Scientist: A tryptophan sits in a helix just before the C-terminus of our target, a RadC-like JAB domain-containing protein from Sphingopyxis. An antibody Fv is modelled against that site, and I number each chain sequentially.

The target is: MTRYETIEAPGAQPASPGFVPRDDEEELPRLLLRPCFPVDGEILLIAGFDAFDRLLCLERAESDRAGRCIVPPPVWRAALDAKPAQIVMAHNHPSGLARPSDADLATTRESARFLALLGITLSDHMIFTADGHFSFWRAGLL

The starting Fv is: VH: QVQLVQSGAEVKKPGASVKVSCKASGYTFTWHKMHWVRQAPGQGLEWMGYINLFIDEIKYNEKFKGKATMTSDTSASTAYMELSSLRSDDTAVYYCARQSHRSASLDYWGQGTTVTVSS VL: DIVMTQSPSTLSASVGDRVTITCKASQSVYSYLAWYQQKPGKAPKLLISDASTLQSGVPSRFSGSGSGTEFTLTISSLQPDDFATYFCQQGKSTPWTFGQGTKLEIK

Folding the sequences together gives this model.
Amino acid sequence: MTRYETIEAPGAQPASPGFVPRDDEEELPRLLLRPCFPVDGEILLIAGFDAFDRLLCLERAESDRAGRCIVPPPVWRAALDAKPAQIVMAHNHPSGLARPSDADLATTRESARFLALLGITLSDHMIFTADGHFSFWRAGLL
Amino acid sequence: QVQLVQSGAEVKKPGASVKVSCKASGYTFTWHKMHWVRQAPGQGLEWMGYINLFIDEIKYNEKFKGKATMTSDTSASTAYMELSSLRSDDTAVYYCARQSHRSASLDYWGQGTTVTVSS
Amino acid sequence: DIVMTQSPSTLSASVGDRVTITCKASQSVYSYLAWYQQKPGKAPKLLISDASTLQSGVPSRFSGSGSGTEFTLTISSLQPDDFATYFCQQGKSTPWTFGQGTKLEIK
């Protein structure tokens, strides 16, 4: 975590920007995404939706050894075969902070630009911990 | 302390162009979308679009495509909106507004720039 | 485009009154609904985000409720500083849209 660029504007704050506590999670993070995450491992999820927010696919892969959200090409191909209008990315930090790393920022920017070339919106990227999740969309990054 | 300071009022003739600036301070400029909202005299608020400085995306309300051009200078923490081919019905107050980290809402607004188009 | 319709358009009230302004969306916006206060010659000020979350520095007499297509802004005991125009705004989808406004006037 860098000192300012990933989480917070200047000044003291009690909660990170973009963080949603577990008790406040809406249906998508609470019912679809969170149940997929293991207690002690890291995975990434790619959920594809049509233009009307209906789920078309839910693909998963293991995170790399560093826990970075790097989507393998076969996982992208499986998700894109469903012809989604929107993609939500997710991964978990089982013992870490619900804050994006520099690698998470770079991957999210690259994925958003890649999907845009195909006419697909990256609607959110969510980073889960036991206490809640960080949302790139709520943080104003997507 | 978050602050958005806009350029001063403009009086223009029909057919001219105007470029409004919005200088941001007190926060990480690229971590917030910058929106533009207009308010014609005695009217409500109308969303014009945003620039997403993190992914270099610009989204326009279709009503303003071809009329408005949104740009930025990240080294100066400044957003710009240019209006071209001005008509009398472009007379309005134009606001820049920052999107909140936590919601689809606009938590800090510039003071507004009045653009008056008259012959 | 999602149409946001406020009612009433104008509301006359006295200091101390409890007032309620409603906002209806033409389709579900879930909880992506904000309320703003605007005084003449000033920029709008965010009061409520996510339908019910009070913005820091906003007096506790302001509250918001609702989800989906119907939303309410309530001022529990009207103060002189509250006479202004109020707007709702949906942020579910672009273009973001505002209600037409509710002017709250002194009776």

How should I read the comparisons?

Colleague: Every structure here is predicted, and every effect on binding comes from a computed score of the interface, with no experiment behind it. Each variant is compared with the reference, meaning the best design so far. Binder residues carry VH or VL, and all others belong to the target.

Scientist: What does VH serine 100 to tryptophan do, in CDR-H3?

Colleague: It ranks far worse. VH Ser100 only grazes the target's Arg138, and with tryptophan the Fv cannot be placed reliably. A plausible reading is that this position has no room for a large ring.

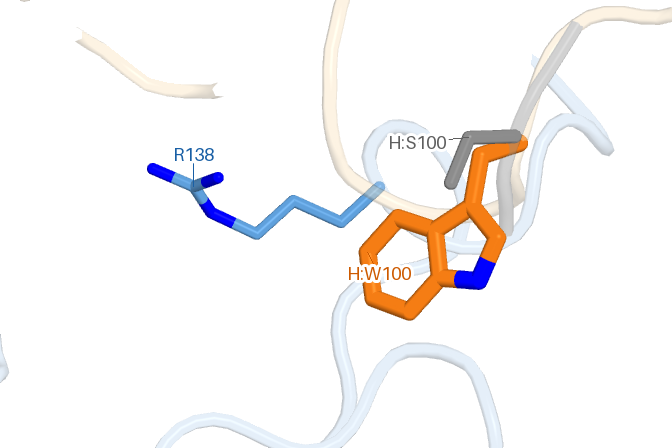
VH serine 100 to tryptophan is overlaid on the reference pose near Arg138, with the old side chain gray, the new one orange and target residues blue. These views use one predicted model apiece and draw its polar contacts as dashes; only those that persist from model to model count as bonds in the text.

Scientist: And VH threonine 30 to glutamate, in CDR-H1?

Colleague: That is computed to be strongly favorable, and it becomes the reference. The threonine brushes Leu141, while the glutamate has no lasting partner. Elsewhere, VH Phe54 gains packing against Thr108. A negative charge may suit the arginine-bearing helix nearby, but the contacts do not explain so large a gain.

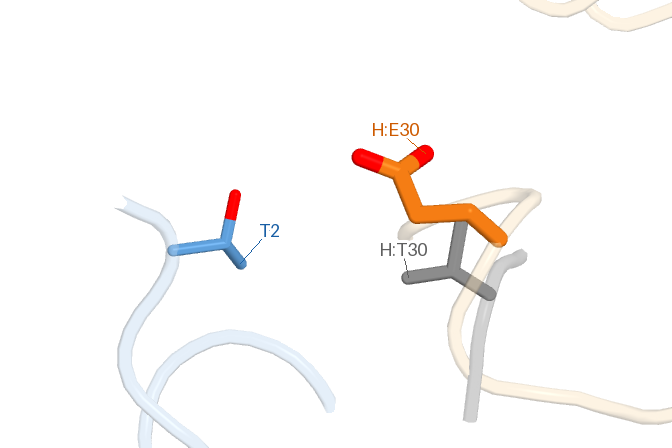
VH threonine 30 to glutamate is shown with target Thr2.

Scientist: Suppose we combine VH phenylalanine 54 to histidine, in CDR-H2, with VL tyrosine 32 to asparagine, in CDR-L1.

Colleague: The pair is expected to hurt badly. In the reference, VH Phe54 lies against Leu105, Thr108, Arg109, Phe136 and Leu141, and its backbone hydrogen-bonds to Arg109. VL Tyr32 rests on Trp137, the tryptophan you mention. The variant has no dependable pose. Smaller, more polar side chains probably cover these largely hydrophobic surfaces poorly, though I cannot divide the blame.

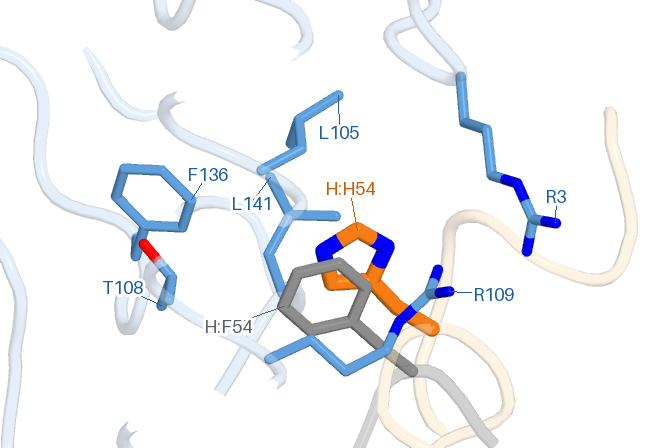
VH phenylalanine 54 to histidine is shown among target Leu105, Thr108, Arg109, Phe136 and Leu141.

Scientist: What about VH aspartate 56 to glutamine, in CDR-H2, with VL tyrosine 30 to lysine, in CDR-L1?

Colleague: That variant is far inferior by the score. VH Asp56 forms a salt bridge with Arg113, and VL Tyr30 leans on Glu26, but neither replacement holds a steady contact. The Fv also shifts, parting VH Ile55 from Leu142 and VH Ala104 from Trp137, and breaking the backbone hydrogen bond between VH His101 and Gly18. The salt bridge may help fix the orientation, but either mutation could be responsible.

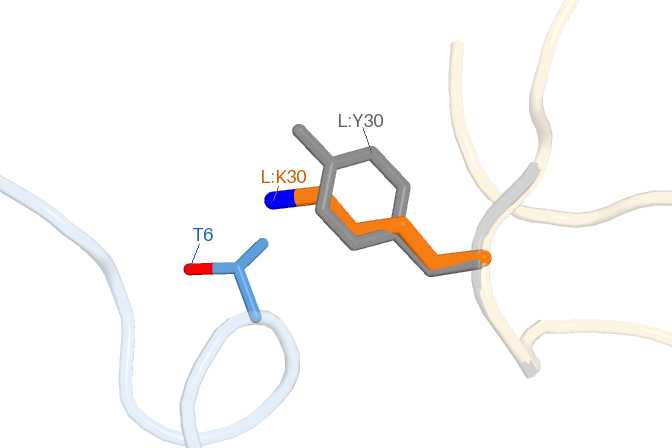
VL tyrosine 30 to lysine is shown with target Thr6, the reference binder overlaid on the variant's pose.

Scientist: How does VH threonine 28 to aspartate fare, in CDR-H1?

Colleague: It ranks about level, so threonine stays. VH Thr28 hydrogen-bonds to the backbone of Thr6 and touches Ile7, whereas aspartate merely skims Arg3. Those contacts with the target's N-terminal stretch seem to be worth little.

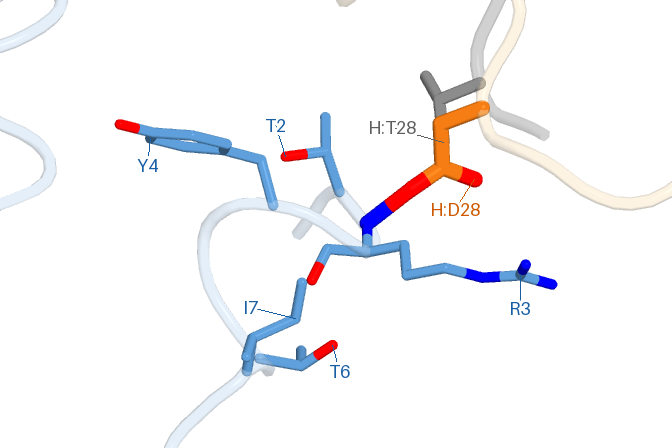
VH threonine 28 to aspartate is shown near target Arg3, Thr6 and Ile7.

Scientist: In CDR-H3, what comes of VH arginine 102 to serine with VH alanine 104 to leucine?

Colleague: Together they are expected to help, and both enter the reference. Serine gives up the arginine's salt bridge with Glu8 but keeps the backbone hydrogen bond to Arg138. Where alanine meets only Trp137, leucine reaches Arg138 as well. Meanwhile, VH Trp31 loses Leu141 and VH Phe54 loses Thr108. Broader nonpolar cover of the Trp137 helix may outweigh those losses, although neither mutation is tested alone.

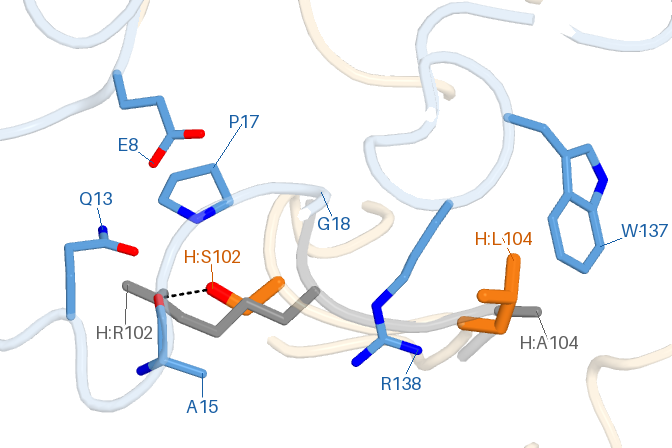
VH arginine 102 to serine and VH alanine 104 to leucine are shown with target Glu8, Trp137 and Arg138.

Scientist: In the same loop, how about VH serine 102 to glycine with VH serine 103 to phenylalanine?

Colleague: This is computed to be very unfavorable. Glycine trades the hydrogen bond to Arg138 for glancing contact with Pro17, Gly18, Arg138 and Ala139. Phenylalanine, like the serine it replaces, hardly reaches Arg138. VH His101 loses its bond to Gly18, though VH Trp31 picks up Tyr4 and Leu141. I suspect that added flexibility, added bulk or both disturb the loop's backbone.

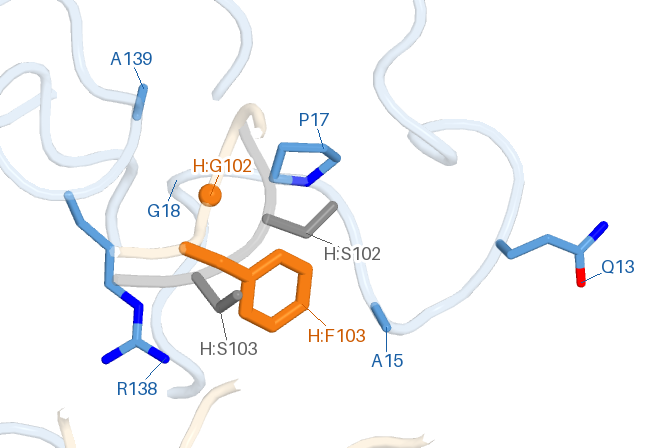
VH serine 102 to glycine and VH serine 103 to phenylalanine are shown with target Pro17, Gly18, Arg138 and Ala139.

Scientist: Take VH asparagine 52 to valine, in CDR-H2, with VL tyrosine 32 to tryptophan.

Colleague: It ranks much worse. VH Asn52 hydrogen-bonds to the backbone of Leu141, which valine's side chain cannot do, and valine sits against Leu142 instead. In VL, tryptophan keeps the contact with Trp137 but loses the tyrosine's hydrogen bond and packing with Glu26. VH Trp31 regains Leu141 and VH Phe54 regains Thr108, so extra packing apparently fails to make up for the lost polar contacts.

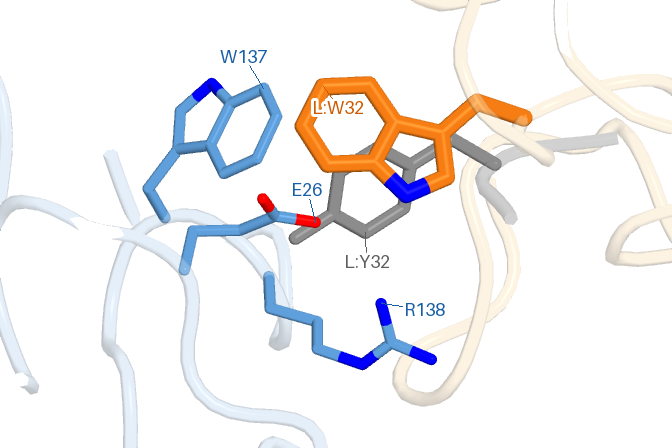
VL tyrosine 32 to tryptophan is shown with target Glu26, Trp137 and Arg138.

Scientist: What happens with VH tryptophan 31 to isoleucine, in CDR-H1?

Colleague: The score is essentially unchanged, and the reference stands. Tryptophan lies against Leu105, while isoleucine contacts Arg3. The large ring appears dispensable here.

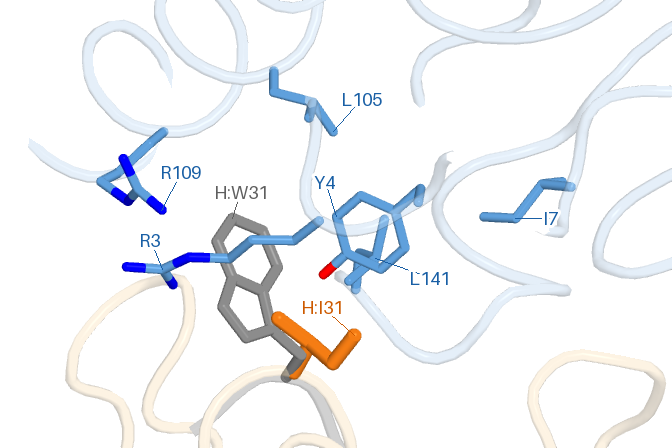
VH tryptophan 31 to isoleucine is shown near target Arg3, Tyr4, Leu105 and Leu141.

Scientist: And VH phenylalanine 54 to leucine?

Colleague: That is expected to hurt greatly. Phenylalanine spans Leu105, Arg109, Phe136 and Leu141, while the leucine variant gives no trustworthy placement. Leucine is hydrophobic too, so I infer that this patch also calls for the breadth and flatness of an aromatic ring.

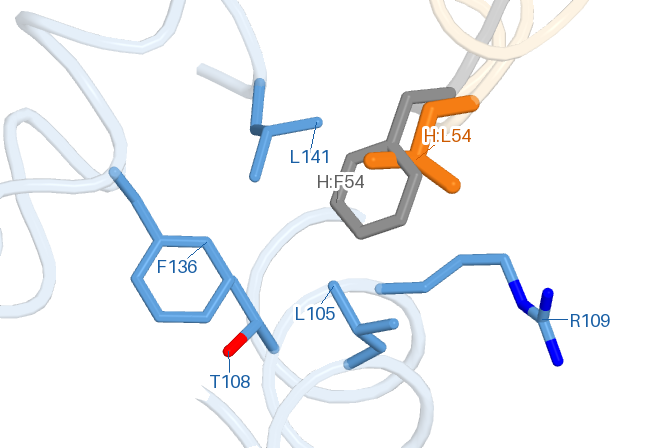
VH phenylalanine 54 to leucine is shown among target Leu105, Arg109, Phe136 and Leu141.

Scientist: Where does VL tyrosine 32 to proline land?

Colleague: It is inferior by the score. Proline loses the hydrogen bond and packing with Glu26 and scarcely meets Trp137. The backbone bond from VH Ser102 to Arg138 also disappears. Tyrosine probably suits this spot because it offers both a ring for Trp137 and a hydroxyl for Glu26.

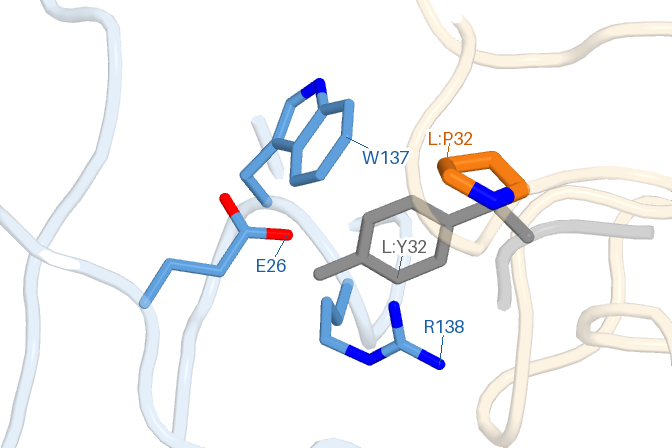
VL tyrosine 32 to proline is shown with target Glu26, Trp137 and Arg138.

Scientist: What about VH phenylalanine 54 to tryptophan together with VH histidine 101 to glutamine, in CDR-H3?

Colleague: The pair ranks better and becomes the reference. Tryptophan keeps the phenylalanine's contacts, adds Thr108, and makes a new hydrogen bond from its backbone to Arg113. Glutamine preserves the backbone bond to Gly18 and lies against Tyr4 and Ala139, giving up the histidine's contact with Pro17 and hydrogen bond to Ala139. VH Glu30 now forms a salt bridge with Arg109, and VH Trp31 reaches Tyr4. The larger ring may fill the patch more fully, but the credit belongs to the pair.

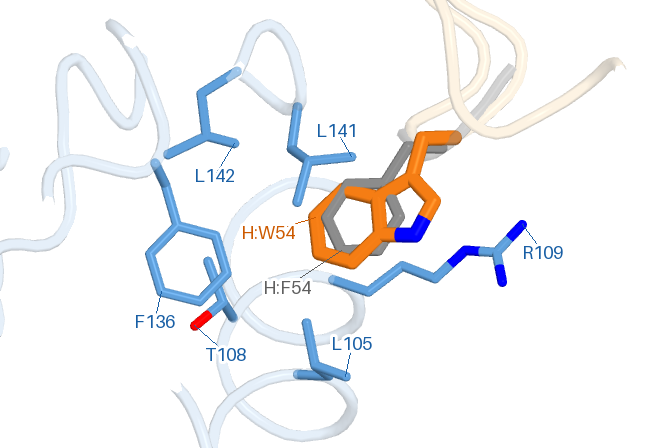
VH phenylalanine 54 to tryptophan is shown among target Leu105, Thr108, Arg109, Phe136, Leu141 and Leu142.

Scientist: How does VH tryptophan 31 to leucine do with VL tyrosine 30 to serine?

Colleague: It is computed to be roughly neutral, and neither mutation is kept. Leucine exchanges packing against Thr2, Tyr4 and Leu105 for faint contact with Gly140 and Leu141. Serine hydrogen-bonds to Glu26 where tyrosine rests against it. The salt bridge from VH Glu30 and the bond from VH Trp54 to Arg113 both vanish, so they may be minor, or offset by the new hydrogen bond.

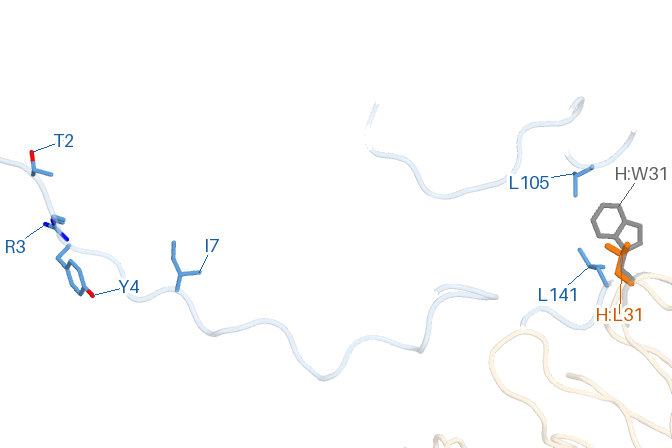
VH tryptophan 31 to leucine is shown near target Thr2, Tyr4, Leu105 and Leu141.

Scientist: And VH tryptophan 54 to glutamine?

Colleague: By the score, it is far inferior. Tryptophan covers the patch around Leu105, Phe136 and Leu141, and with glutamine the prediction finds no convincing arrangement. A flexible polar side chain presumably cannot stand in for that broad nonpolar face.

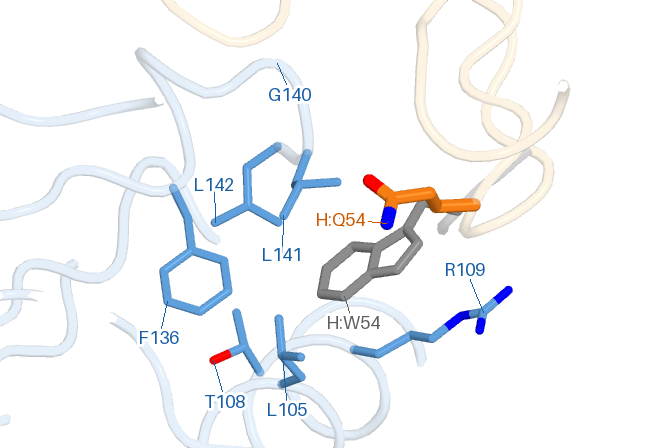
VH tryptophan 54 to glutamine is overlaid on the reference pose among target Leu105, Thr108, Arg109, Phe136 and Leu141.

Scientist: Which design ranks highest overall?

Colleague: The one with VH Glu30, VH Trp54, VH Gln101, VH Ser102 and VH Leu104, and an unchanged VL. It ranks far better than the start, and its interface is predicted with confidence.

Its sequence is: VH: QVQLVQSGAEVKKPGASVKVSCKASGYTFEWHKMHWVRQAPGQGLEWMGYINLWIDEIKYNEKFKGKATMTSDTSASTAYMELSSLRSDDTAVYYCARQSQSSLSLDYWGQGTTVTVSS VL: DIVMTQSPSTLSASVGDRVTITCKASQSVYSYLAWYQQKPGKAPKLLISDASTLQSGVPSRFSGSGSGTEFTLTISSLQPDDFATYFCQQGKSTPWTFGQGTKLEIK

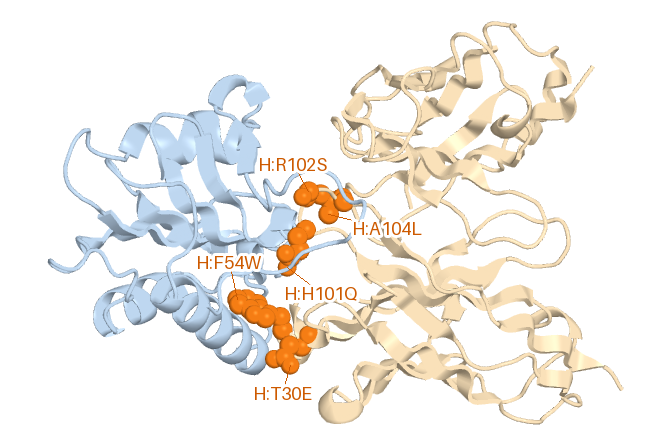
The whole complex is shown with the target pale blue, the binder pale orange and side chains that differ from the start as orange spheres.

Scientist: So what does this target want from a binder?

Colleague: The predictions most clearly favor a large hydrophobic aromatic at VH position 54, tryptophan or phenylalanine, set against Leu105, Arg109, Phe136 and Leu141. Around it, they favor glutamate at VH position 30, near Arg109. The best design also keeps VH Asp56 paired with Arg113, while VH Asn52 and VH Lys33 hydrogen-bond to the target's C-terminal backbone.

At Trp137, they favor VL Tyr32, which also reaches Glu26. Paired mutations suggest a leucine at VH position 104 and a CDR-H3 backbone that stays bonded to Gly18 and Arg138. VH positions 28 and 31 look tolerant. The predictions argue against smaller or polar side chains at VH position 54, tryptophan at VH position 100, proline at VL position 32, and combinations that remove the polar contacts of VH Asn52 or VH Asp56.